The surface of GDP-mannose pyrophosphatase that this binder covers is a helix flanked by two loops. The helix presents charged side chains around a leucine. One loop is rich in aspartate, and the other carries a lysine among several acidic residues.

Target sequence: MKWKILSSTYLFKDLWFKVRRDTCEAPNGHIVDPYYVYEFPTWVTAVAITKEGKVIMERQYRHALGEVGMEIPGGCVDDTDPDLETAIRRELLEETGYSFQQLQYLGRTSANPSTNNNLMHMFLATGGEKNAEQKLDDNEDIEVELISLEELKQLIRDNAIVQSMHVTCILYALRKLGQLDSL

Starting minibinder, 68 residues in three helices: MSELEKVALEFVEEMREKRPNKKERFKVMKKIYKKLAELGYKGKEESDAFLAVYAIILQEISKSESSN

Predicted structure:
Amino acid sequence: MKWKILSSTYLFKDLWFKVRRDTCEAPNGHIVDPYYVYEFPTWVTAVAITKEGKVIMERQYRHALGEVGMEIPGGCVDDTDPDLETAIRRELLEETGYSFQQLQYLGRTSANPSTNNNLMHMFLATGGEKNAEQKLDDNEDIEVELISLEELKQLIRDNAIVQSMHVTCILYALRKLGQLDSL
Amino acid sequence: MSELEKVALEFVEEMREKRPNKKERFKVMKKIYKKLAELGYKGKEESDAFLAVYAIILQEISKSESSN
């Protein structure tokens, strides 16, 4: 059922944006042209819980929507990360200053499999201890907020989180914690 | 001081200077991984050591920033 790539050309290939145009052949010989693919790095995100039981949330301006959104921590897997666990632990340390005793894999999701070639890997991080101060990139403006698990559930009930992959991660985390039924 | 603390202190000033730029930060991270490999860390031990080193570096950067 897989298609064969006959040719591929980048329309954009810069630091922030990679788009390619593929010409493909389906197994029945049908030619698909053009097919556009957005290339993104692998993503990681986590519901991150301190050893005191508080959930770490972030407020961040998202220019594409023109809004400040409520989000869970996460980011890109870097070339230097040897695996997904190191990537999410590094992102959590950079964005929140916390290191975590336990990390549980919750699964993977795609923002849009019709266009995106990457996946978001989702984690539940628990036993968080603050080890450093928040250290952000020059172009990041993230406010960290600690909330209760009940407040997190209320954000879901109120549809206050618009990032679909974060909602997915939160729902899987709540299931892992035995808290999904009380939404 | 521990072996990992010594590694961290070696890179604090370079990381302080270069960390705000993502591309330059990655270059310093690669140097840290190279140093850990030279000391014999491998696989999961290398990853754990890197995270410990990086946490110390961020702590040291925060100390000097708060004294400004």

Structures and changes in binding are all computational predictions, and none has been checked by measurement. Each design mutates the running best, initially the starting binder.

What do S47→T, L58→H and E65→L do to binder helix 3?

Prediction: The design ranks far worse and is dropped. Originally, L58 rests against target L93 and K135, E65 forms a salt bridge with that lysine, and S47 only grazes the target. The mutant cannot be placed reliably, so lost hydrophobic and charge pairing is only a plausible cause.

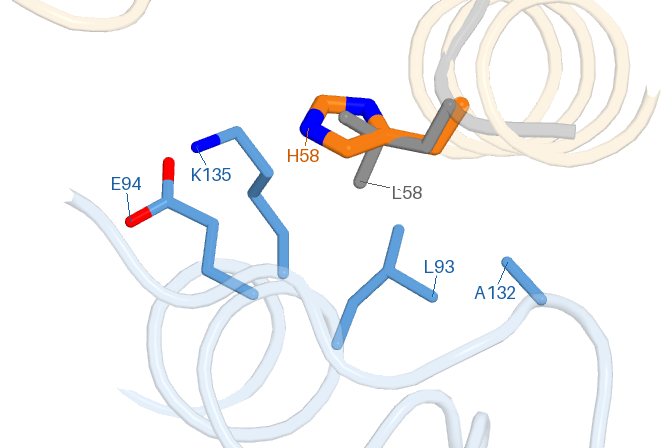
Binder L58→H with target L93, E94, A132 and K135, showing the old side chain in gray, the new in orange and the target in blue. The close-ups each come from a single predicted structure, whose polar contacts are dashed; the text counts only contacts that most of the models share.

How does the same helix take L51→V, Q59→R and S62→A?

Prediction: Modelled binding gets much weaker, and the starting binder stays. Its L51 lies against target T86, R89 and R90, its Q59 hydrogen-bonds to the backbone of target N131, and its S62 meets target E133. No dependable complex emerges to show which mutation is responsible.

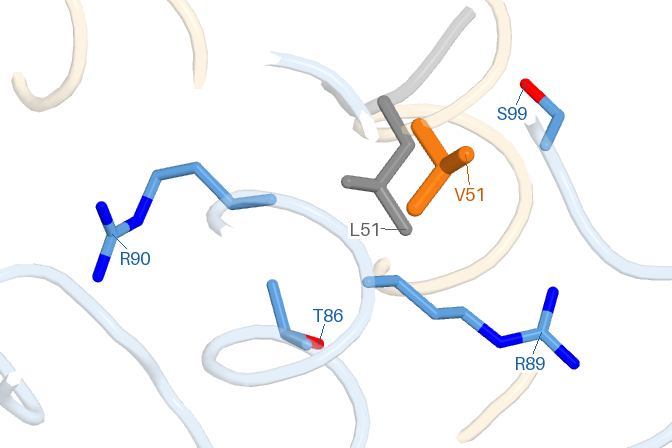
Binder L51→V with target T86, R89, R90 and S99.

What about I61→M alone, also in helix 3?

Prediction: The ranking is essentially unchanged, and I61 stays. Both side chains merely brush target K135. Some contacts lapse elsewhere, including the salt bridge from binder R25 to target E94, at no evident cost.

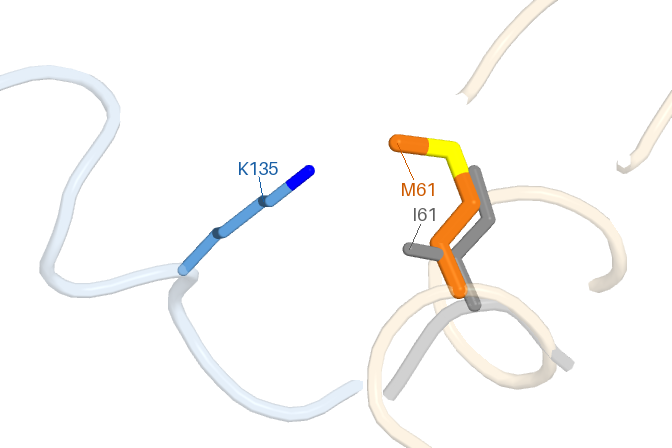
Binder I61→M beside target K135.

What follows from R19→E in helix 1 and L58→E in helix 3?

Prediction: The pair is expected to reduce affinity sharply and is discarded. R19 had hydrogen-bonded to the backbone of target K135 and L136, a donor role glutamate cannot fill. Replacing leucine with a charge beside target L93 may also hurt, though the mutant's placement is uncertain.

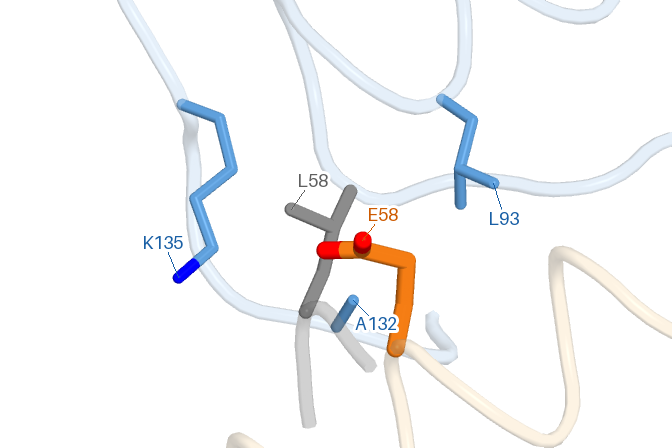
Binder L58→E with target L93, A132 and K135.

How do Y33→F in helix 2 and I61→A fare?

Prediction: The design ranks worse, so neither is kept. F33 retains contact with target T80 and adds P82, but the short A61 no longer reaches target K135. Binder R19 also loses its hydrogen bonds to the target backbone, which may outweigh the gain.

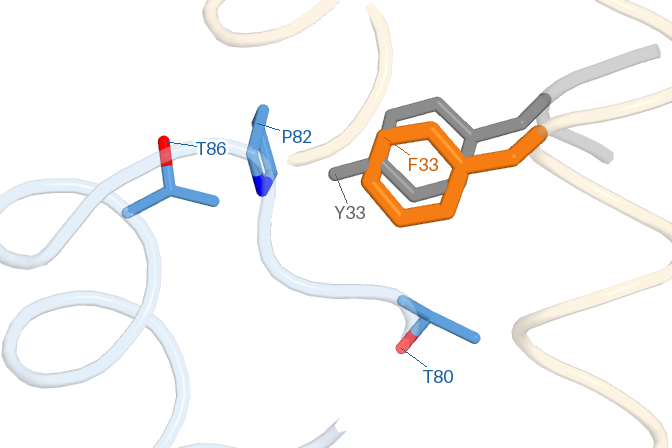
Binder Y33→F with target T80, P82 and T86.

What does F26→Y do in helix 2?

Prediction: The computed effect is neutral, and F26 stays. Either ring leans on target D78, and tyrosine adds a hydrogen bond to it. That bond may only replace ones made with water.

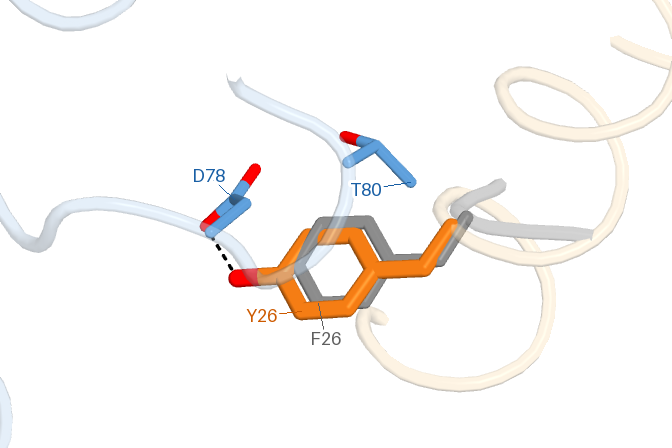
Binder F26→Y with target D78 and T80.

What happens when R19→W joins M29→Q in helix 2?

Prediction: The modelled interaction gets stronger, making this the running best. W19 keeps arginine's backbone hydrogen bond to target L136, loses the one to K135, and spreads its ring over target E94 and K135. Q29 trades methionine's contact with target R90 for a hydrogen bond to T80. Broader packing or the polar match could each help, even as binder R25 releases target E94.

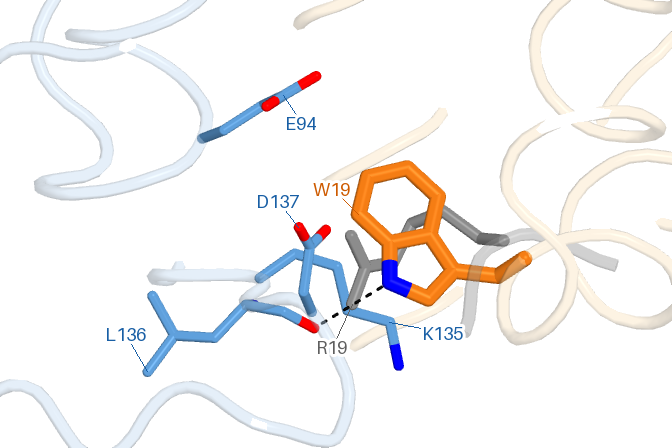
Binder R19→W with target E94, K135, L136 and D137.

What is the effect of K35→R in helix 2 with S62→A?

Prediction: The predicted effect is positive, and both carry forward. Position 35 makes no lasting target contact with either residue, and A62 meets target E133 as serine did. The contacts do not explain the gain.

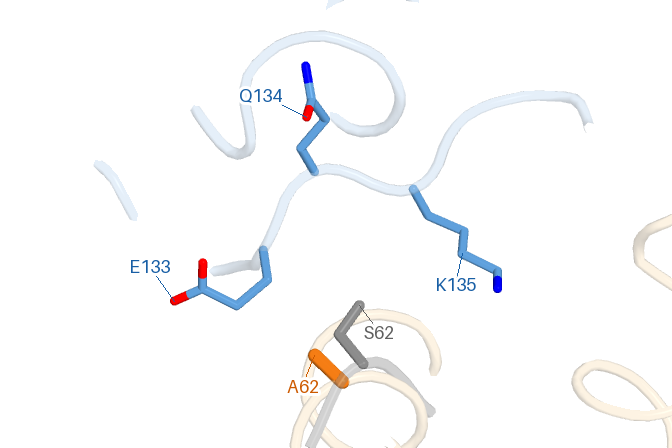
Binder S62→A with target E133, Q134 and K135.

How does helix 2 respond to R25→Y?

Prediction: The mutation is expected to reduce affinity and is rejected. Arginine's salt bridge with target D137 gives way to a glancing contact with E94, and binder W19 loses its hold on target K135 and L136. A positive charge seems to suit this acidic stretch of loop.

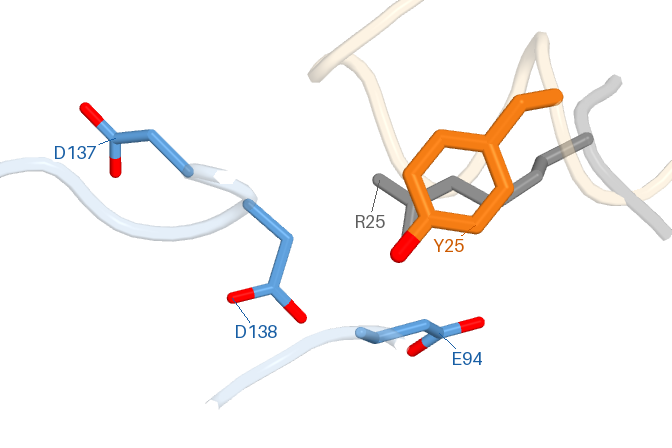
Binder R25→Y with target E94, D137 and D138.

And F26→M, one position along?

Prediction: This design ranks better and becomes the running best. Methionine keeps the contact with target D78, while binder K22 gains a salt bridge to that aspartate. A slimmer side chain may fit here more easily than either aromatic ring.

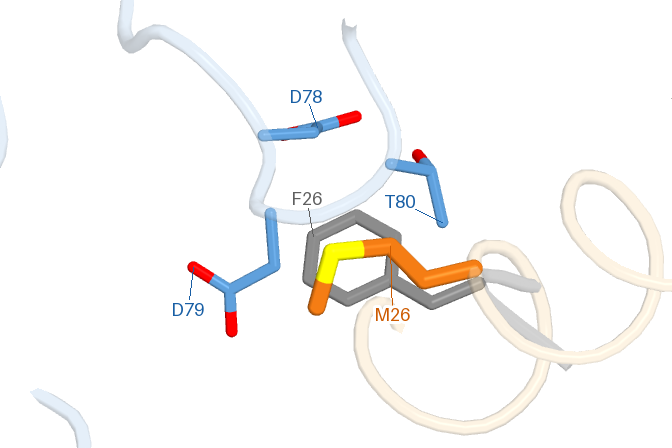
Binder F26→M with target D78, D79 and T80.

What comes of R16→H in helix 1 with S47→K and Q59→R?

Prediction: Together they are expected to enhance affinity, and all are adopted. Where serine hardly reached, K47 lies along target P82 and D83 and forms a salt bridge with the latter. R59 turns glutamine's now faint contact into hydrogen bonds with the backbone and side chain of target N131. H16 skims target K135, which R16 did not engage. The longer side chains at 47 and 59 are likely contributors, but neither is isolated.

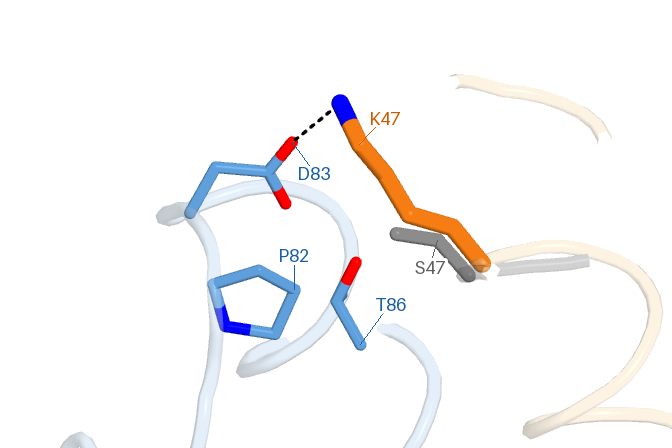
Binder S47→K with target P82, D83 and T86.

What if those positions change again, to K47→R and R59→D?

Prediction: The modelled interaction gets weaker, so K47 and R59 remain. R47 shifts from target P82 and D83 to T86 and a salt bridge with E85. D59 gives up the hydrogen bonds to target N131 and sits near target E133, where repulsion may add to the loss.

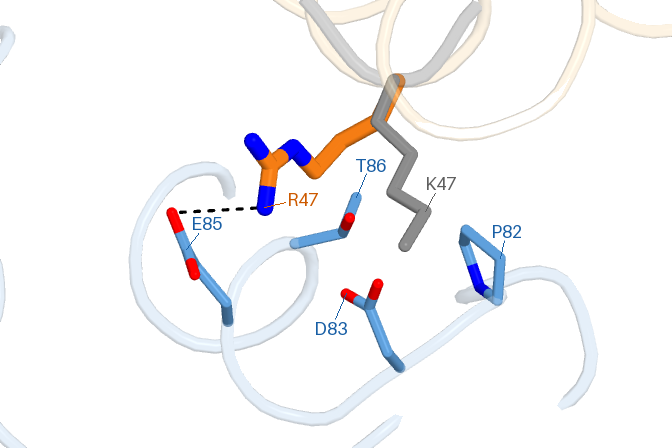
Binder K47→R with target P82, D83, E85 and T86.

How do V53→A and E65→D in helix 3 compare with the running best?

Prediction: They rank about level and are not adopted. Neither residue at 53 engages the target, and the shorter D65 preserves the salt bridge with target K135. Either acid appears to serve.

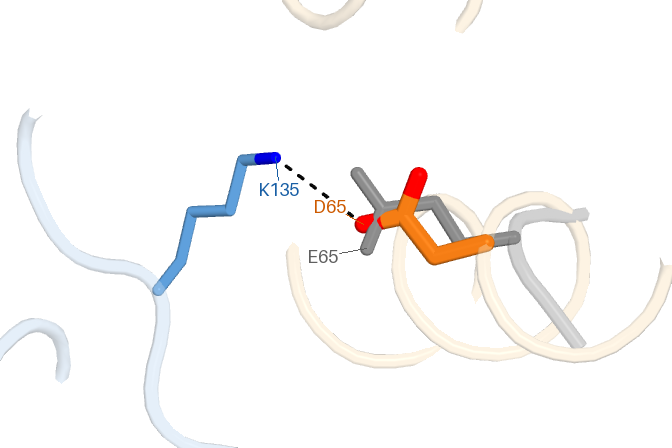
Binder E65→D beside target K135.

What do R25→P and Q29→R do in helix 2?

Prediction: The predicted effect is strongly negative, and both are dropped. Proline removes the salt bridge with target D137 and may distort the helix. R29 still hydrogen-bonds to target T80 and gains salt bridges with D78 and E94, but brings its positive charge close to target R90. The new pairings apparently cannot offset these costs.

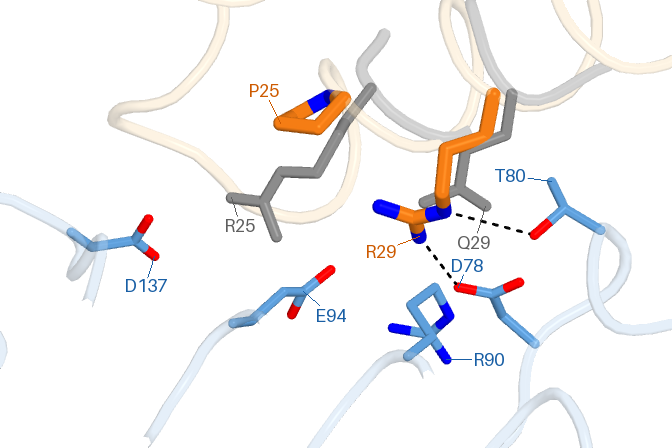
Binder Q29→R and R25→P with target D78, T80, R90, E94 and D137.

What about M26→I and K30→R in that helix?

Prediction: Expected affinity holds about steady, and the running best stands. I26 keeps methionine's contact with target D78, and both new side chains settle against target T80. This extra packing brings no clear benefit.

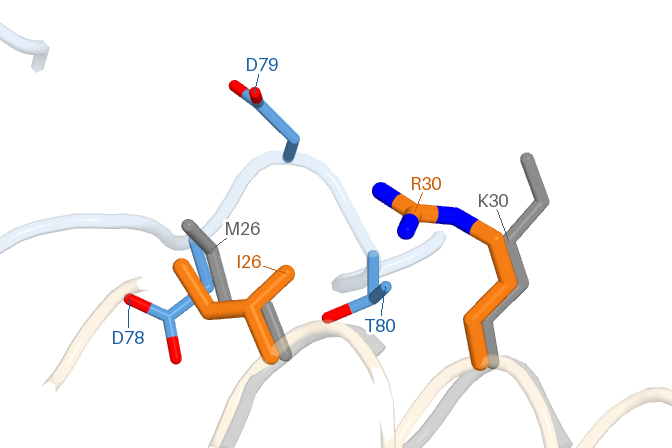
Binder M26→I and K30→R with target D78, D79 and T80.

How does P20→N, in the loop after helix 1, combine with K30→R and R59→W?

Prediction: The design ranks worse and is set aside. N20 hydrogen-bonds to target D138, which proline only grazed, and R30 closes on target T80. W59, however, rests on target E133 and abandons arginine's bonds to N131. Since K30→R also appears in a neutral design, suspicion falls more on the other mutations, particularly R59→W.

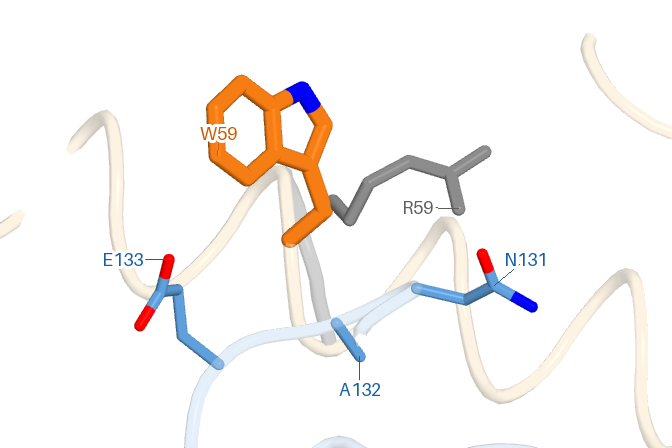
Binder R59→W with target N131, A132 and E133.

What results from R25→D, K47→H and L58→V?

Prediction: Computed binding is far weaker, and none is retained. The original residues supply salt bridges to target D137 and D83, plus packing against target L93, A132 and K135. Charge reversal at 25 and shorter reach at 58 are plausible causes, but there is no trustworthy bound structure to check.

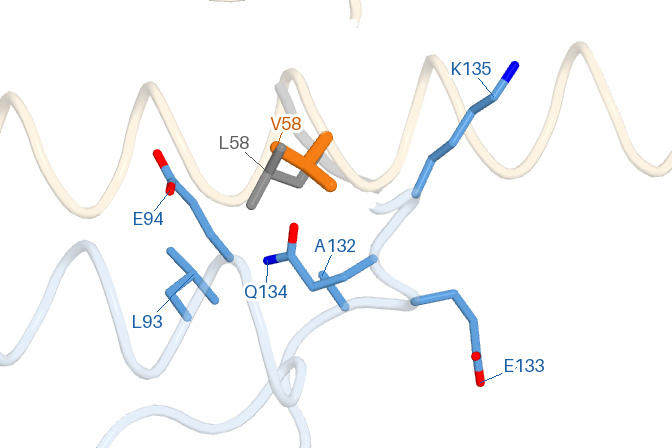
Binder L58→V with target L93, E94, A132, E133, Q134 and K135.

What does K47→Y do by itself?

Prediction: The ranking hardly moves, and K47 stays. Tyrosine covers target P82 and D83 without the salt bridge, while binder L51 regains target T86. Packing can apparently stand in for charge here.

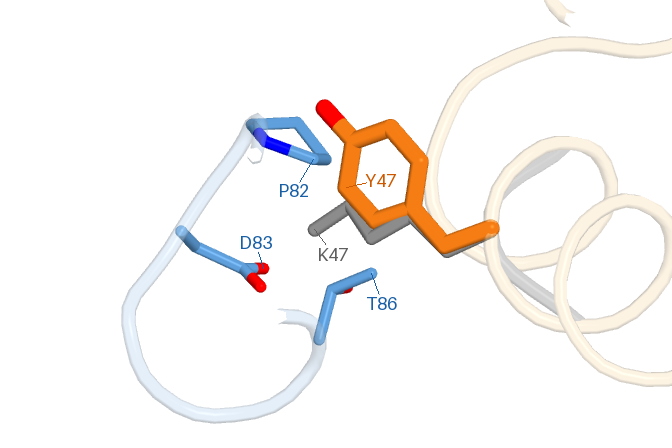
Binder K47→Y with target P82, D83 and T86.

The best design overall carries R16→H, R19→W, F26→M, M29→Q, K35→R, S47→K, Q59→R and S62→A. It ranks far better than the start, and its interface is predicted with confidence.

Final sequence: MSELEKVALEFVEEMHEKWPNKKERMKVQKKIYKRLAELGYKGKEEKDAFLAVYAIILREIAKSESSN

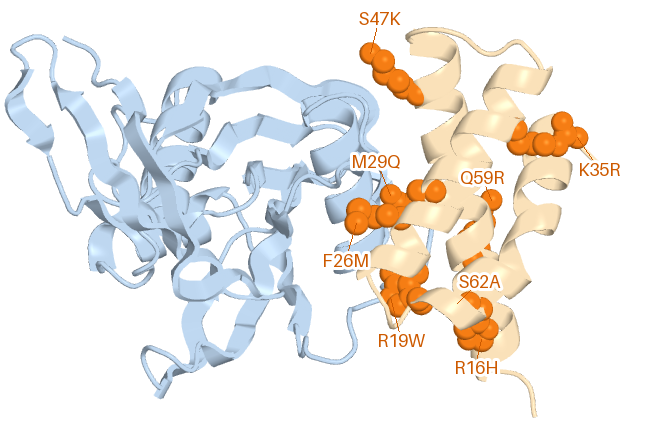
The final complex, with the target in pale blue, the binder in pale orange and the mutated side chains as orange spheres.

Against this target, the predictions favor a largely hydrophobic center with polar and charged edges. Binder L51, Y54, A55 and L58 cover the target helix around R89, R90, L93 and E94. Every design that replaces L51 or L58 ranks far worse, although each includes other mutations.

Along the target's lysine-bearing loop, the favored binder has tryptophan at 19 against target K135, arginine at 25 for target D137, a long hydrogen-bond donor at 59 for target N131, and an acid at 65 for target K135. Facing the aspartate-rich loop, it has lysine at 22, a nonaromatic hydrophobic residue at 26, glutamine at 29, and a side chain at 47 that covers target P82 and D83, as lysine and tyrosine do.

The predictions argue against removing binder R25 and, less directly, against acids at 19, 58 or 59 and tryptophan at 59. An added hydrogen bond or salt bridge does not ensure stronger modelled binding, especially when an established contact is lost along the way.